Editing a minibinder against a bacterial DUF5063 domain-containing protein

The target is a bacterial DUF5063 domain-containing protein: MSPHQQNLTDVARNFCELVDRLQDGDEKWLHEVASLLPRLHAAVSSIEQPDEDDGHYVFADLDARFELYSYLRQLLGERDGYWMEFDVAEDGQSMSGSLADDLTDIYCELKHGLKVMEGEPDLAIEGWRKGYHLHWGQHLVDAERHLYELKARNQLDL

The starting binder is: MREELESLIREMGRSPSRSLRFYSEQLQRRLDRLTDDEIEELVVIVAFLIEIYADREREARRRRR

Backbone model:
Amino acid sequence: MSPHQQNLTDVARNFCELVDRLQDGDEKWLHEVASLLPRLHAAVSSIEQPDEDDGHYVFADLDARFELYSYLRQLLGERDGYWMEFDVAEDGQSMSGSLADDLTDIYCELKHGLKVMEGEPDLAIEGWRKGYHLHWGQHLVDAERHLYELKARNQLDL
Amino acid sequence: MREELESLIREMGRSPSRSLRFYSEQLQRRLDRLTDDEIEELVVIVAFLIEIYADREREARRRRR
């Protein structure tokens, strides 16, 4: 693997391990997430986007996704929700976002790729980069923005 | 039942949630390849996800003034 591919794999592993140990009572977990997501963003951005979009995306385990989402939503409480605006602002609609939703979708994508990595590293890297373009890249950006706002309000602790 | 899952998938596609809209597209692409057992499991899970996200959206709207 190239240095960029190894770095992405290392950051992905670190993020998934952080999420996996949340039930151990890490009180600083949200600070760690806020520090780690910019590294993940830089790492995935360093990978050249595949030219083809065949739409082939591996469906994540929805039961596991639901359990993590529900746990994170409860853990985050009032810190979970935020508002977004569509760039098509002529209709004036705002959309609600959820940090729990963002982190869950990122986790599921990264965790799946780590399993693929055991047998087919090139497909794992390709899958992460395609998923970033198609789906979890928006979650990543939205999570980073919301975490910045929480940090500005001194709400990353708890 | 396949028809029930199809209805839920369409409902997900109309959700304000990007995640639900994305999963709607993914499920649509795989629908013909799902086994009967998978369909039964998905009906329950998808219905629950739709309700959870709708509750979150209603709560968010009550807070925005």
């Amino acid at each position: 693997m190239s240095p960029h591919q190894q770095n992405l794999t290392d950051v992905a592993r670190n993020f998934c391990e952080l999420v996996d140990r949340l039930q151990d009572g890490d009180e600083k977990w949200l600070h760690e997430v806020a520090s780690l997501l910019p590294r993940l963003h830089a790492a995935v951005s360093s990978i050249e986007q595949p030219d083809e979009d065949d739409g082939h995306y591996v469906f994540a385990d929805l039961d596991a996704r639901f359990e993590l989402y529900s746990y994170l939503r409860q853990l985050l409480g009032e810190r979970d929700g935020y508002w977004m605006e569509f760039d098509v602002a002529e209709d004036g609609q705002s959309m609600s976002g959820s940090l729990a939703d963002d982190l869950t979708d990122i986790y599921c994508e990264l965790k799946h790729g780590l399993k693929v990595m055991e047998g087919e590293p090139d497909l794992a890297i390709e899958g992460w980069r395609k998923g970033y373009h198609l789906h979890w890249g928006q979650h990543l950006v939205d999570a980073e923005r919301h975490l910045y706002e929480l940090k500005a309000r001194n709400q990353l602790d708890l | 039942m396949r028809e029930e899952l199809e209805s839920l998938i369409r409902e997900m596609g109309r959700s304000p949630s990007r995640s639900l809209r994305f999963y709607s597209e993914q499920l649509q692409r795989r629908l013909d390849r799902l086994t009967d057992d998978e369909i039964e499991e998905l009906v329950v899970i998808v219905a629950f996800l739709i309700e959870i996200y709708a509750d979150r959206e209603r709560e968010a709207r009550r807070r925005r003034r």

Every structure and binding outcome below is a computer prediction, not a measurement.

1. The first design carries Tyr53Arg + Arg61Ile, both in the binder's third helix. Tyr53 hydrogen-bonds to target Arg65 and Asp101 and rests against target Tyr69, while Arg61 only grazes target Trp83. With these edits, the binder is predicted to hold the target less firmly. No reliable bound arrangement emerges. An arginine near target Arg65 may be repelled, but the effects of the two edits cannot be separated.

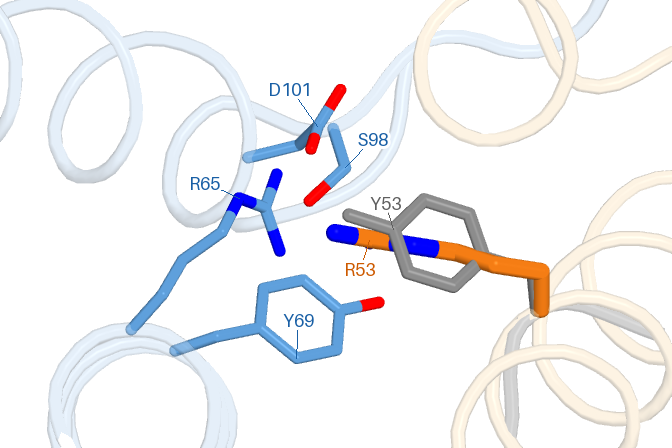
Tyr53Arg overlaid on the earlier pose, with the old side chain gray, the new one orange, and target Arg65, Tyr69 and Asp101 blue. Each close-up shows one of several predicted models, with close polar atoms joined by dashes; the description keeps to bonds found in a majority of the models.

2. Leu42Phe enlarges a third-helix residue that just brushes target Leu62. Edited this way, the binder is expected to bind less strongly than the starting design. Its position on the target becomes uncertain, and the loss of so faint a contact would not explain the result.

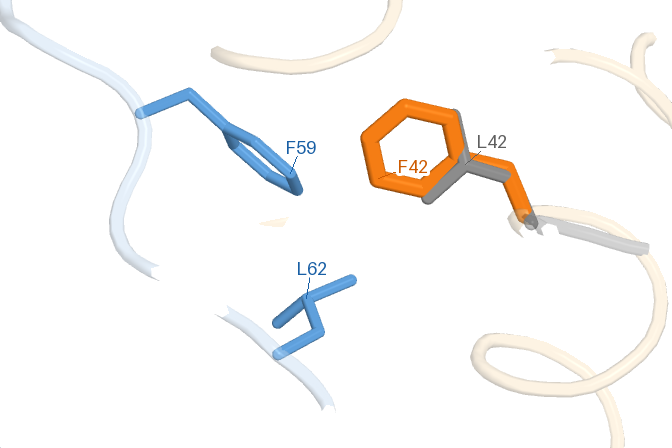
Leu42Phe overlaid on the earlier pose, beside target Phe59 and Leu62.

3. Arg18Pro replaces a second-helix arginine that lies against target Met84 and Gln138 and forms salt bridges with target Asp102 and Asp142. The predicted outcome for engagement of the target is a loss. The complex cannot be modelled with confidence. Proline lacks the reach of arginine and has no backbone amide hydrogen, so it may both remove contacts and disturb the helix.

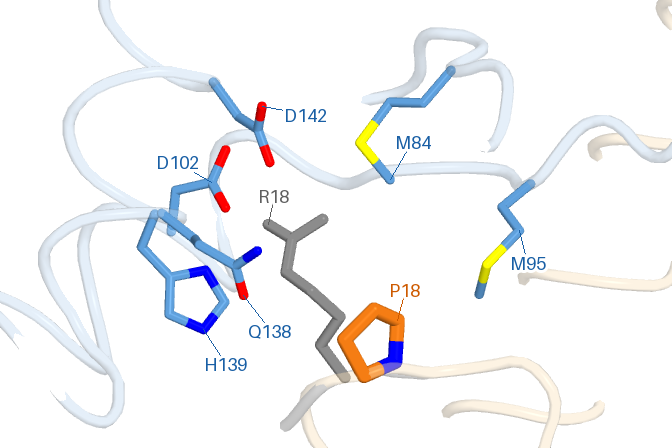
Arg18Pro overlaid on the earlier pose, among target Met84, Asp102, Gln138 and Asp142.

4. Ser19Thr + Gln26Ala alters the second helix, where Ser19 hydrogen-bonds to target Asp101, Asp105 and His139, and Gln26 touches target Tyr57. With this pair, the modelled binder holds the target about as firmly, and the edits are not kept. Thr19 retains the bonds to Asp101 and His139, and Ala26 still meets Tyr57. Binder Thr19 and Tyr23 no longer bond to target Asp105, but a new bond from binder Arg64 to target Ser94 may compensate.

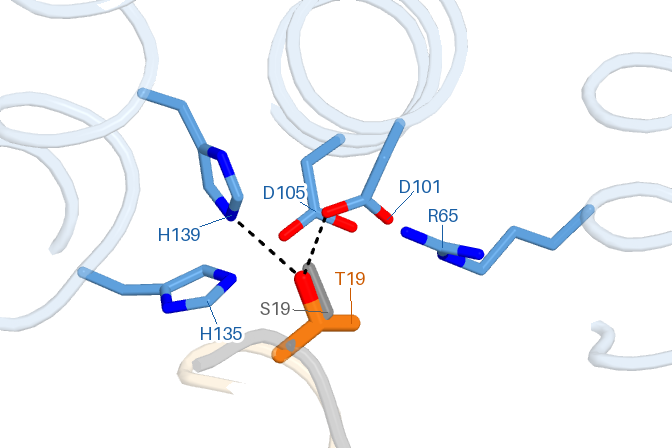
Ser19Thr with target Asp101, Asp105 and His139.

5. Leu42Ile + Arg56Asp changes two third-helix residues. Leu42 grazes target Leu62, while Arg56 lies against target Arg73 and Ser98 and hydrogen-bonds to the serine. If the binder takes both edits, it is expected to bind less strongly. No dependable placement is found, so the contacts cannot show which edit is responsible.

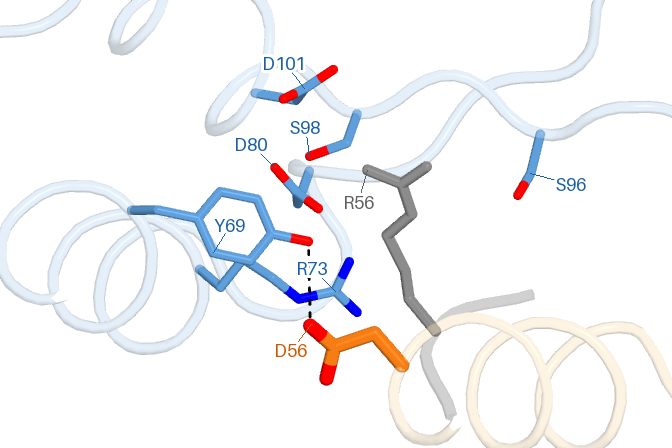
Arg56Asp with target Tyr69, Arg73, Asp80 and Ser98.

6. Tyr53His changes only the tyrosine that sits against target Tyr69 and bonds to target Arg65 and Asp101. The computed outcome is a loss of engagement, and the starting binder remains the best design so far. The bound arrangement is again uncertain. Histidine is shorter than tyrosine and, like the earlier arginine, probably cannot supply both the ring packing and the hydroxyl's hydrogen bonds.

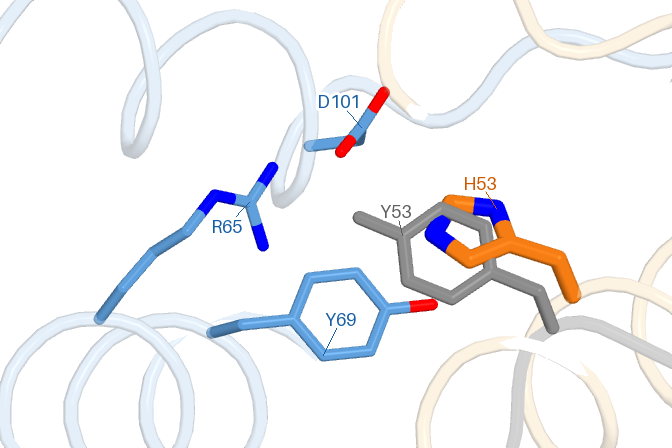
Tyr53His with target Arg65, Tyr69 and Asp101.

7. Ile52Ala trims a third-helix side chain that presses on target Phe66 and Tyr69. With this edit, the binder is predicted to hold the target far more firmly, and it becomes the best design so far. Ala52 keeps only the Phe66 contact. Binder Gln26 and Arg29 gain hydrogen bonds to the target backbone at Val58 and His56, and binder Arg30 meets target Tyr57, although binder Arg18 loses its salt bridge to target Asp142. Removing bulk may let both helices settle better against the target.

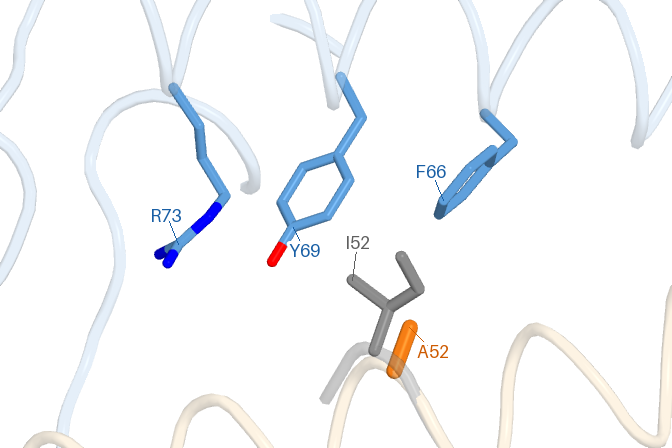
Ile52Ala with target Phe66, Tyr69 and Arg73.

8. Phe48Lys + Arg56His is made in the third helix of the Ala52 design. Here Phe48 has no stable target contact, while Arg56 bonds to target Tyr69 and touches target Ser98 and the like-charged Arg73. So edited, the binder is expected to bind less strongly, and the pair is set aside. Lys48 reaches target Phe66, and binder His56 keeps only Ser98. Some contacts appear elsewhere, but those just gained by binder Gln26, Arg29 and Arg30 vanish, which may account for the loss.

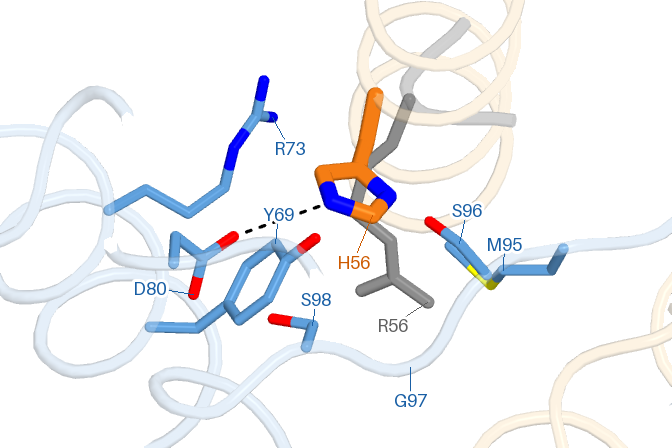
Arg56His with target Tyr69, Arg73 and Ser98.

9. Leu49Met + Ala60Leu also alters the third helix, where Leu49 contacts target Leu62 and Phe66, and Ala60 contacts target Trp83. The predicted outcome for engagement is an improvement, and both edits are carried forward. Met49 rests on Phe66, Leu60 spreads across target Gly81, Trp83 and Ser96, and binder Arg63 comes against target Glu78. Fuller burial of the surface around the tryptophan is a plausible cause, though neither edit is tested alone.

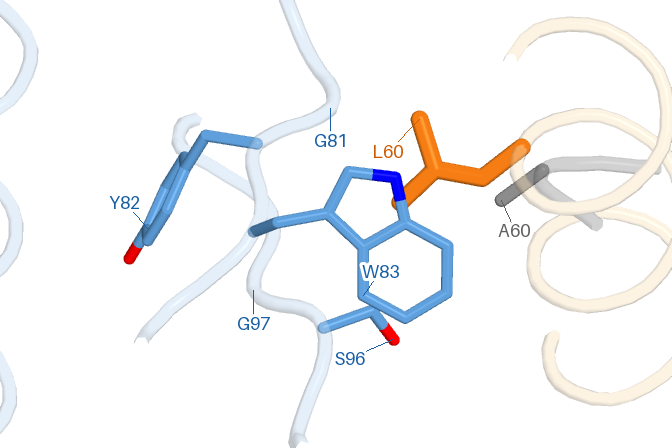
Ala60Leu with target Gly81, Trp83 and Ser96.

10. Pro16Val replaces a loop residue, just before the second helix, that lightly touches target Met95. With valine there, the modelled binder holds the target less firmly. Val16 contacts target Gln93 and makes a backbone-to-backbone hydrogen bond with target Ser96. Other contacts form too, but binder Ser19 loses its bond to target His139. The rigid proline may help position the helix in a way that added contacts do not replace.

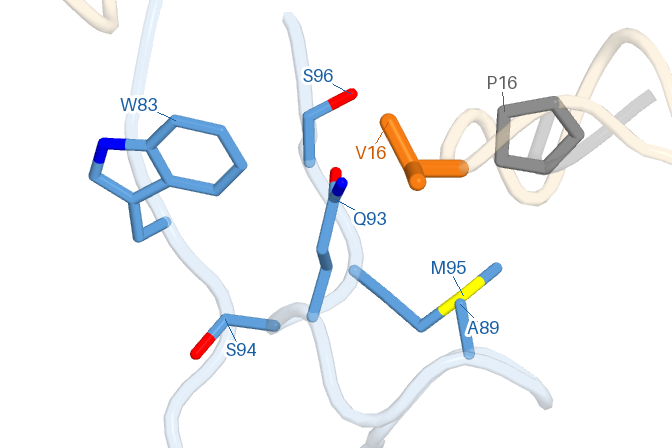
Pro16Val with target Gln93, Met95 and Ser96.

11. Phe48Lys + Arg56His is now applied to the design containing Met49 and Leu60. In this setting Phe48 touches target Phe66, and Arg56 touches target Arg73 and Ser98. If the binder takes this pair, it is expected to bind more strongly, making it the best design so far. Both new residues keep the same partners, so the contacts do not explain the gain, although a mostly neutral histidine may be easier to place beside Arg73. Comparison with design 8 shows that the same edits can act in opposite directions when their neighbours change.

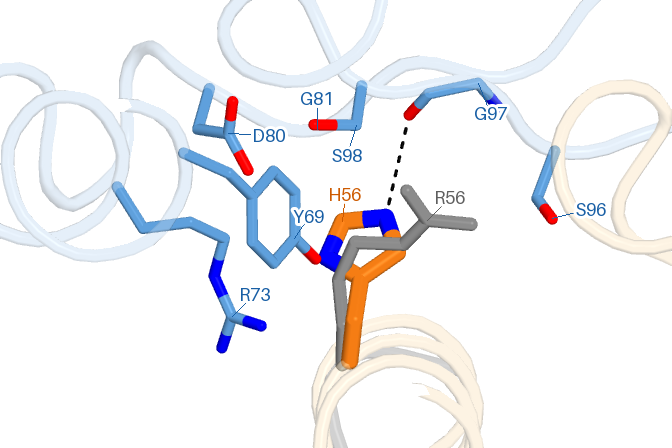
Arg56His with target Arg73, Asp80 and Ser98.

12. Phe22Ser removes a second-helix ring that lies against target Tyr57 and His135. The computed outcome for engagement is a large loss. Ser22 scarcely reaches His135, and binder Tyr23 stops packing against target Asp105. A small polar side chain probably leaves a gap where phenylalanine joins two aromatic residues of the target.

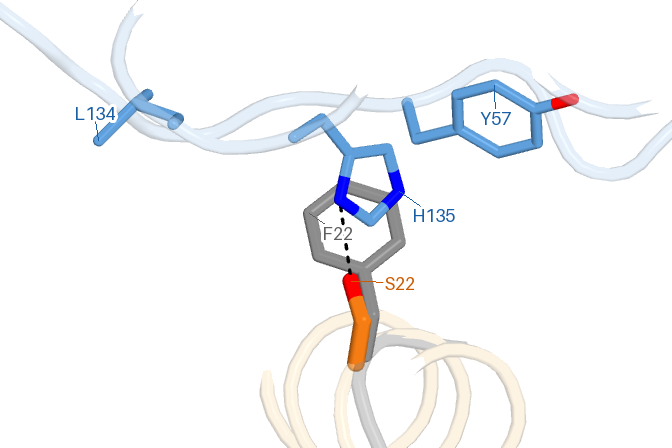
Phe22Ser with target Tyr57, Leu134 and His135.

13. Tyr23Arg + Arg63His edits the second and third helices. Tyr23 touches target Leu62 and hydrogen-bonds to target Arg65 and Asp105, while Arg63 leans on target Glu78. With these edits, the binder is predicted to hold the target less firmly. Arg23 forms a salt bridge with Asp105 but brings its positive charge close to Arg65, and His63 finds no lasting partner. Either the repulsion or the lost packing could outweigh the new salt bridge.

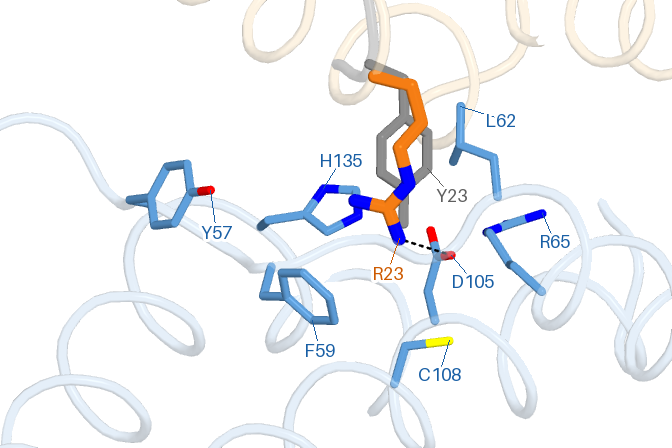
Tyr23Arg with target Leu62, Arg65 and Asp105.

14. Ile45His changes a third-helix residue nestled against target Leu62, Asp63 and Phe66. Edited this way, the binder is expected to bind far less strongly. His45 hydrogen-bonds to Asp63 but leaves Leu62 and Phe66, and binder Arg29 loses its bond to the backbone of target Gly55. A polar bond, which must compete with water, seems a poor exchange for covering this hydrophobic patch.

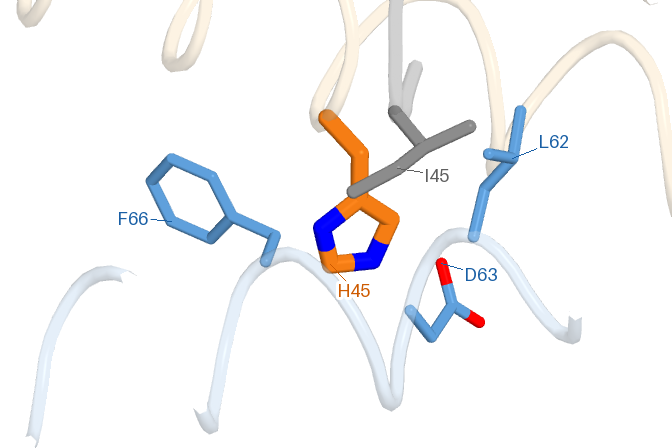
Ile45His with target Leu62, Asp63 and Phe66.

15. Phe22Leu puts an aliphatic side chain in place of the ring that contacts target Tyr57 and His135. The predicted outcome is a loss of engagement. Leu22 keeps His135 but misses Tyr57, and binder Tyr23 and Arg29 also give up contacts. The loss is smaller than with serine, suggesting that hydrophobic bulk helps but that spanning both partners takes the ring.

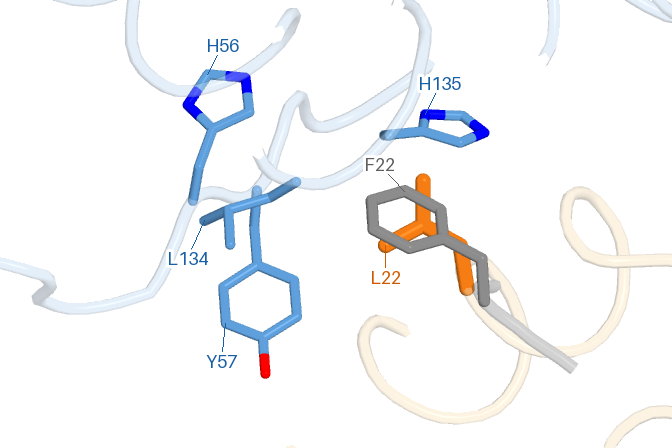
Phe22Leu with target Tyr57, Leu134 and His135.

16. Leu27Phe enlarges a second-helix residue that sits against target Phe59. With this edit, the modelled binder holds the target less firmly. Phe27 meets target Leu62 instead, while binder Met49 loses its own contact with that leucine. The larger ring may not fit the original space and so may displace its neighbours.

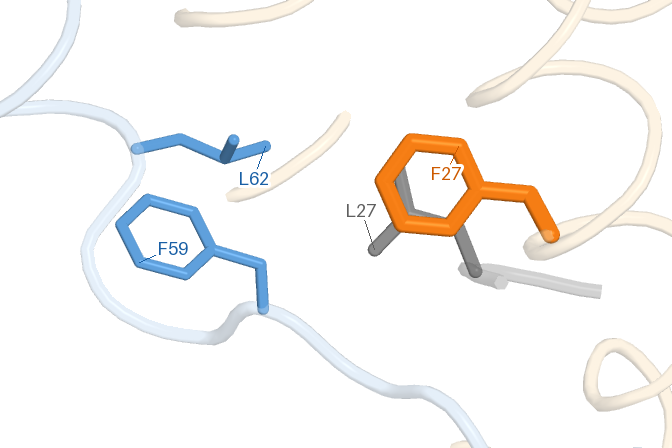
Leu27Phe with target Phe59 and Leu62.

17. Arg18Tyr replaces an arginine that, in the best design so far, hydrogen-bonds to target His135 and touches target Gln138. With this replacement, the binder is expected to bind about as strongly, and arginine stays. Tyr18 bonds to the target backbone at Leu134 and His135 and lies along target His135, Gln138 and His139. Reach and hydrogen bonding appear to matter more here than positive charge.

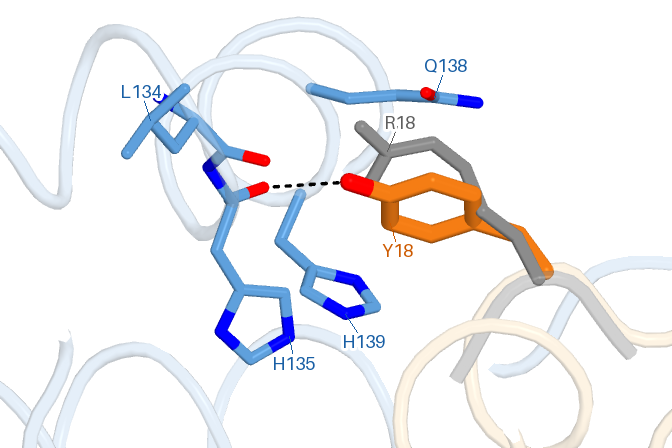
Arg18Tyr with target Leu134, His135, Gln138 and His139.

18. Leu27Ala shortens the leucine that contacts target Phe59. The computed outcome for engagement is a loss. Ala27 hardly reaches that ring, although binder Leu42 now touches it. Since alanine and phenylalanine both fare worse, this position probably needs a hydrophobic side chain of intermediate size.

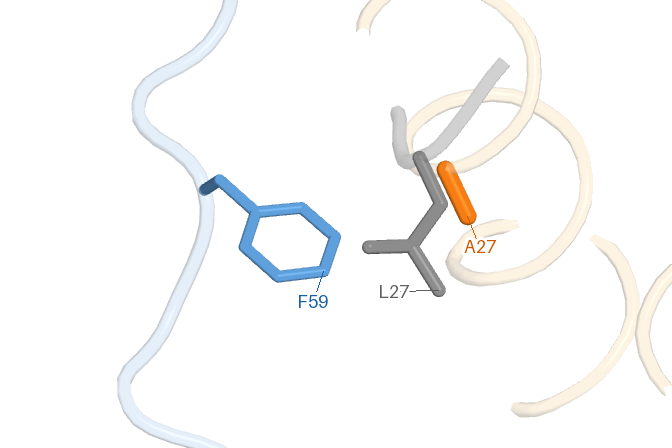
Leu27Ala with target Phe59.

19. Pro16Tyr + Arg18Val changes the loop proline that grazes target Met95 and the arginine that engages target His135 and Gln138. With this pair, the binder is predicted to hold the target less firmly. Tyr16 settles on Met95 and binder His56 gains a bond to target Asp80, but Val18 merely brushes Met95. Lost reach at position 18 or lost rigidity at position 16 could be the cause.

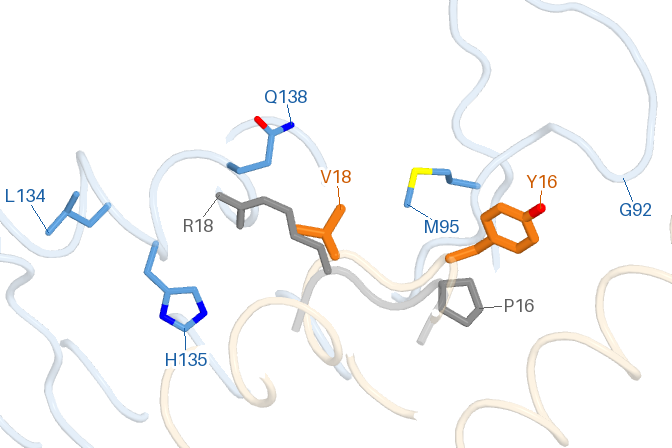
Pro16Tyr + Arg18Val with target Met95, His135 and Gln138.

The best design overall is design 11, which carries Phe48Lys + Leu49Met + Ile52Ala + Arg56His + Ala60Leu. It is predicted to bind far more strongly than the starting binder, and its interface is modelled with confidence.

Its sequence is: MREELESLIREMGRSPSRSLRFYSEQLQRRLDRLTDDEIEELVVIVAKMIEAYADHERELRRRRR

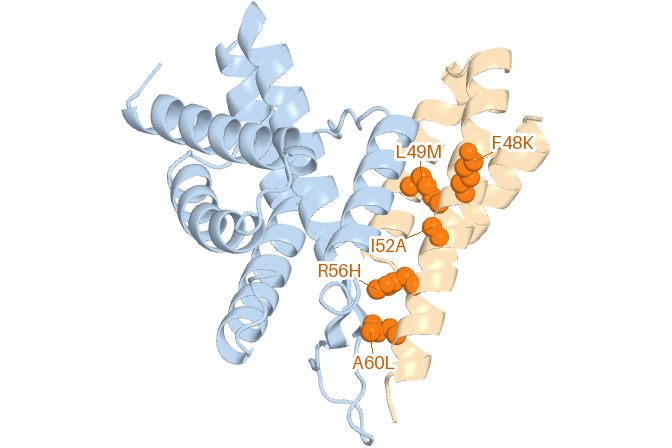
The final complex, with the target pale blue, the binder pale orange and the side chains that differ from the start as orange spheres.

The predictions favor a binder that covers the target's aromatic and hydrophobic residues with side chains of closely matched size. Binder position 22 does best with a ring spanning target Tyr57 and His135, position 27 with leucine against target Phe59, and position 45 with a hydrophobic side chain over target Leu62 and Phe66. At position 52, also facing Phe66, small alanine is strongly preferred to isoleucine. Binder Met49 and Leu60 help as a pair, the leucine covering target Trp83, and binder Lys48 with His56 helps only once that pair is present.

The predictions also favor keeping the hydroxyl-bearing binder residues Ser19, Tyr23 and Tyr53, which between them bond to target Arg65, Asp101, Asp105 and His139, although Ser19Thr + Gln26Ala is tolerated. Binder position 18 accepts a long hydrogen-bonding side chain, either arginine or tyrosine, and position 16 fares best as proline. The changes to avoid are positive charge beside target Arg65, a polar residue at binder position 45, shorter side chains at 18, 22, 27 or 53, and added bulk at 27 or 52.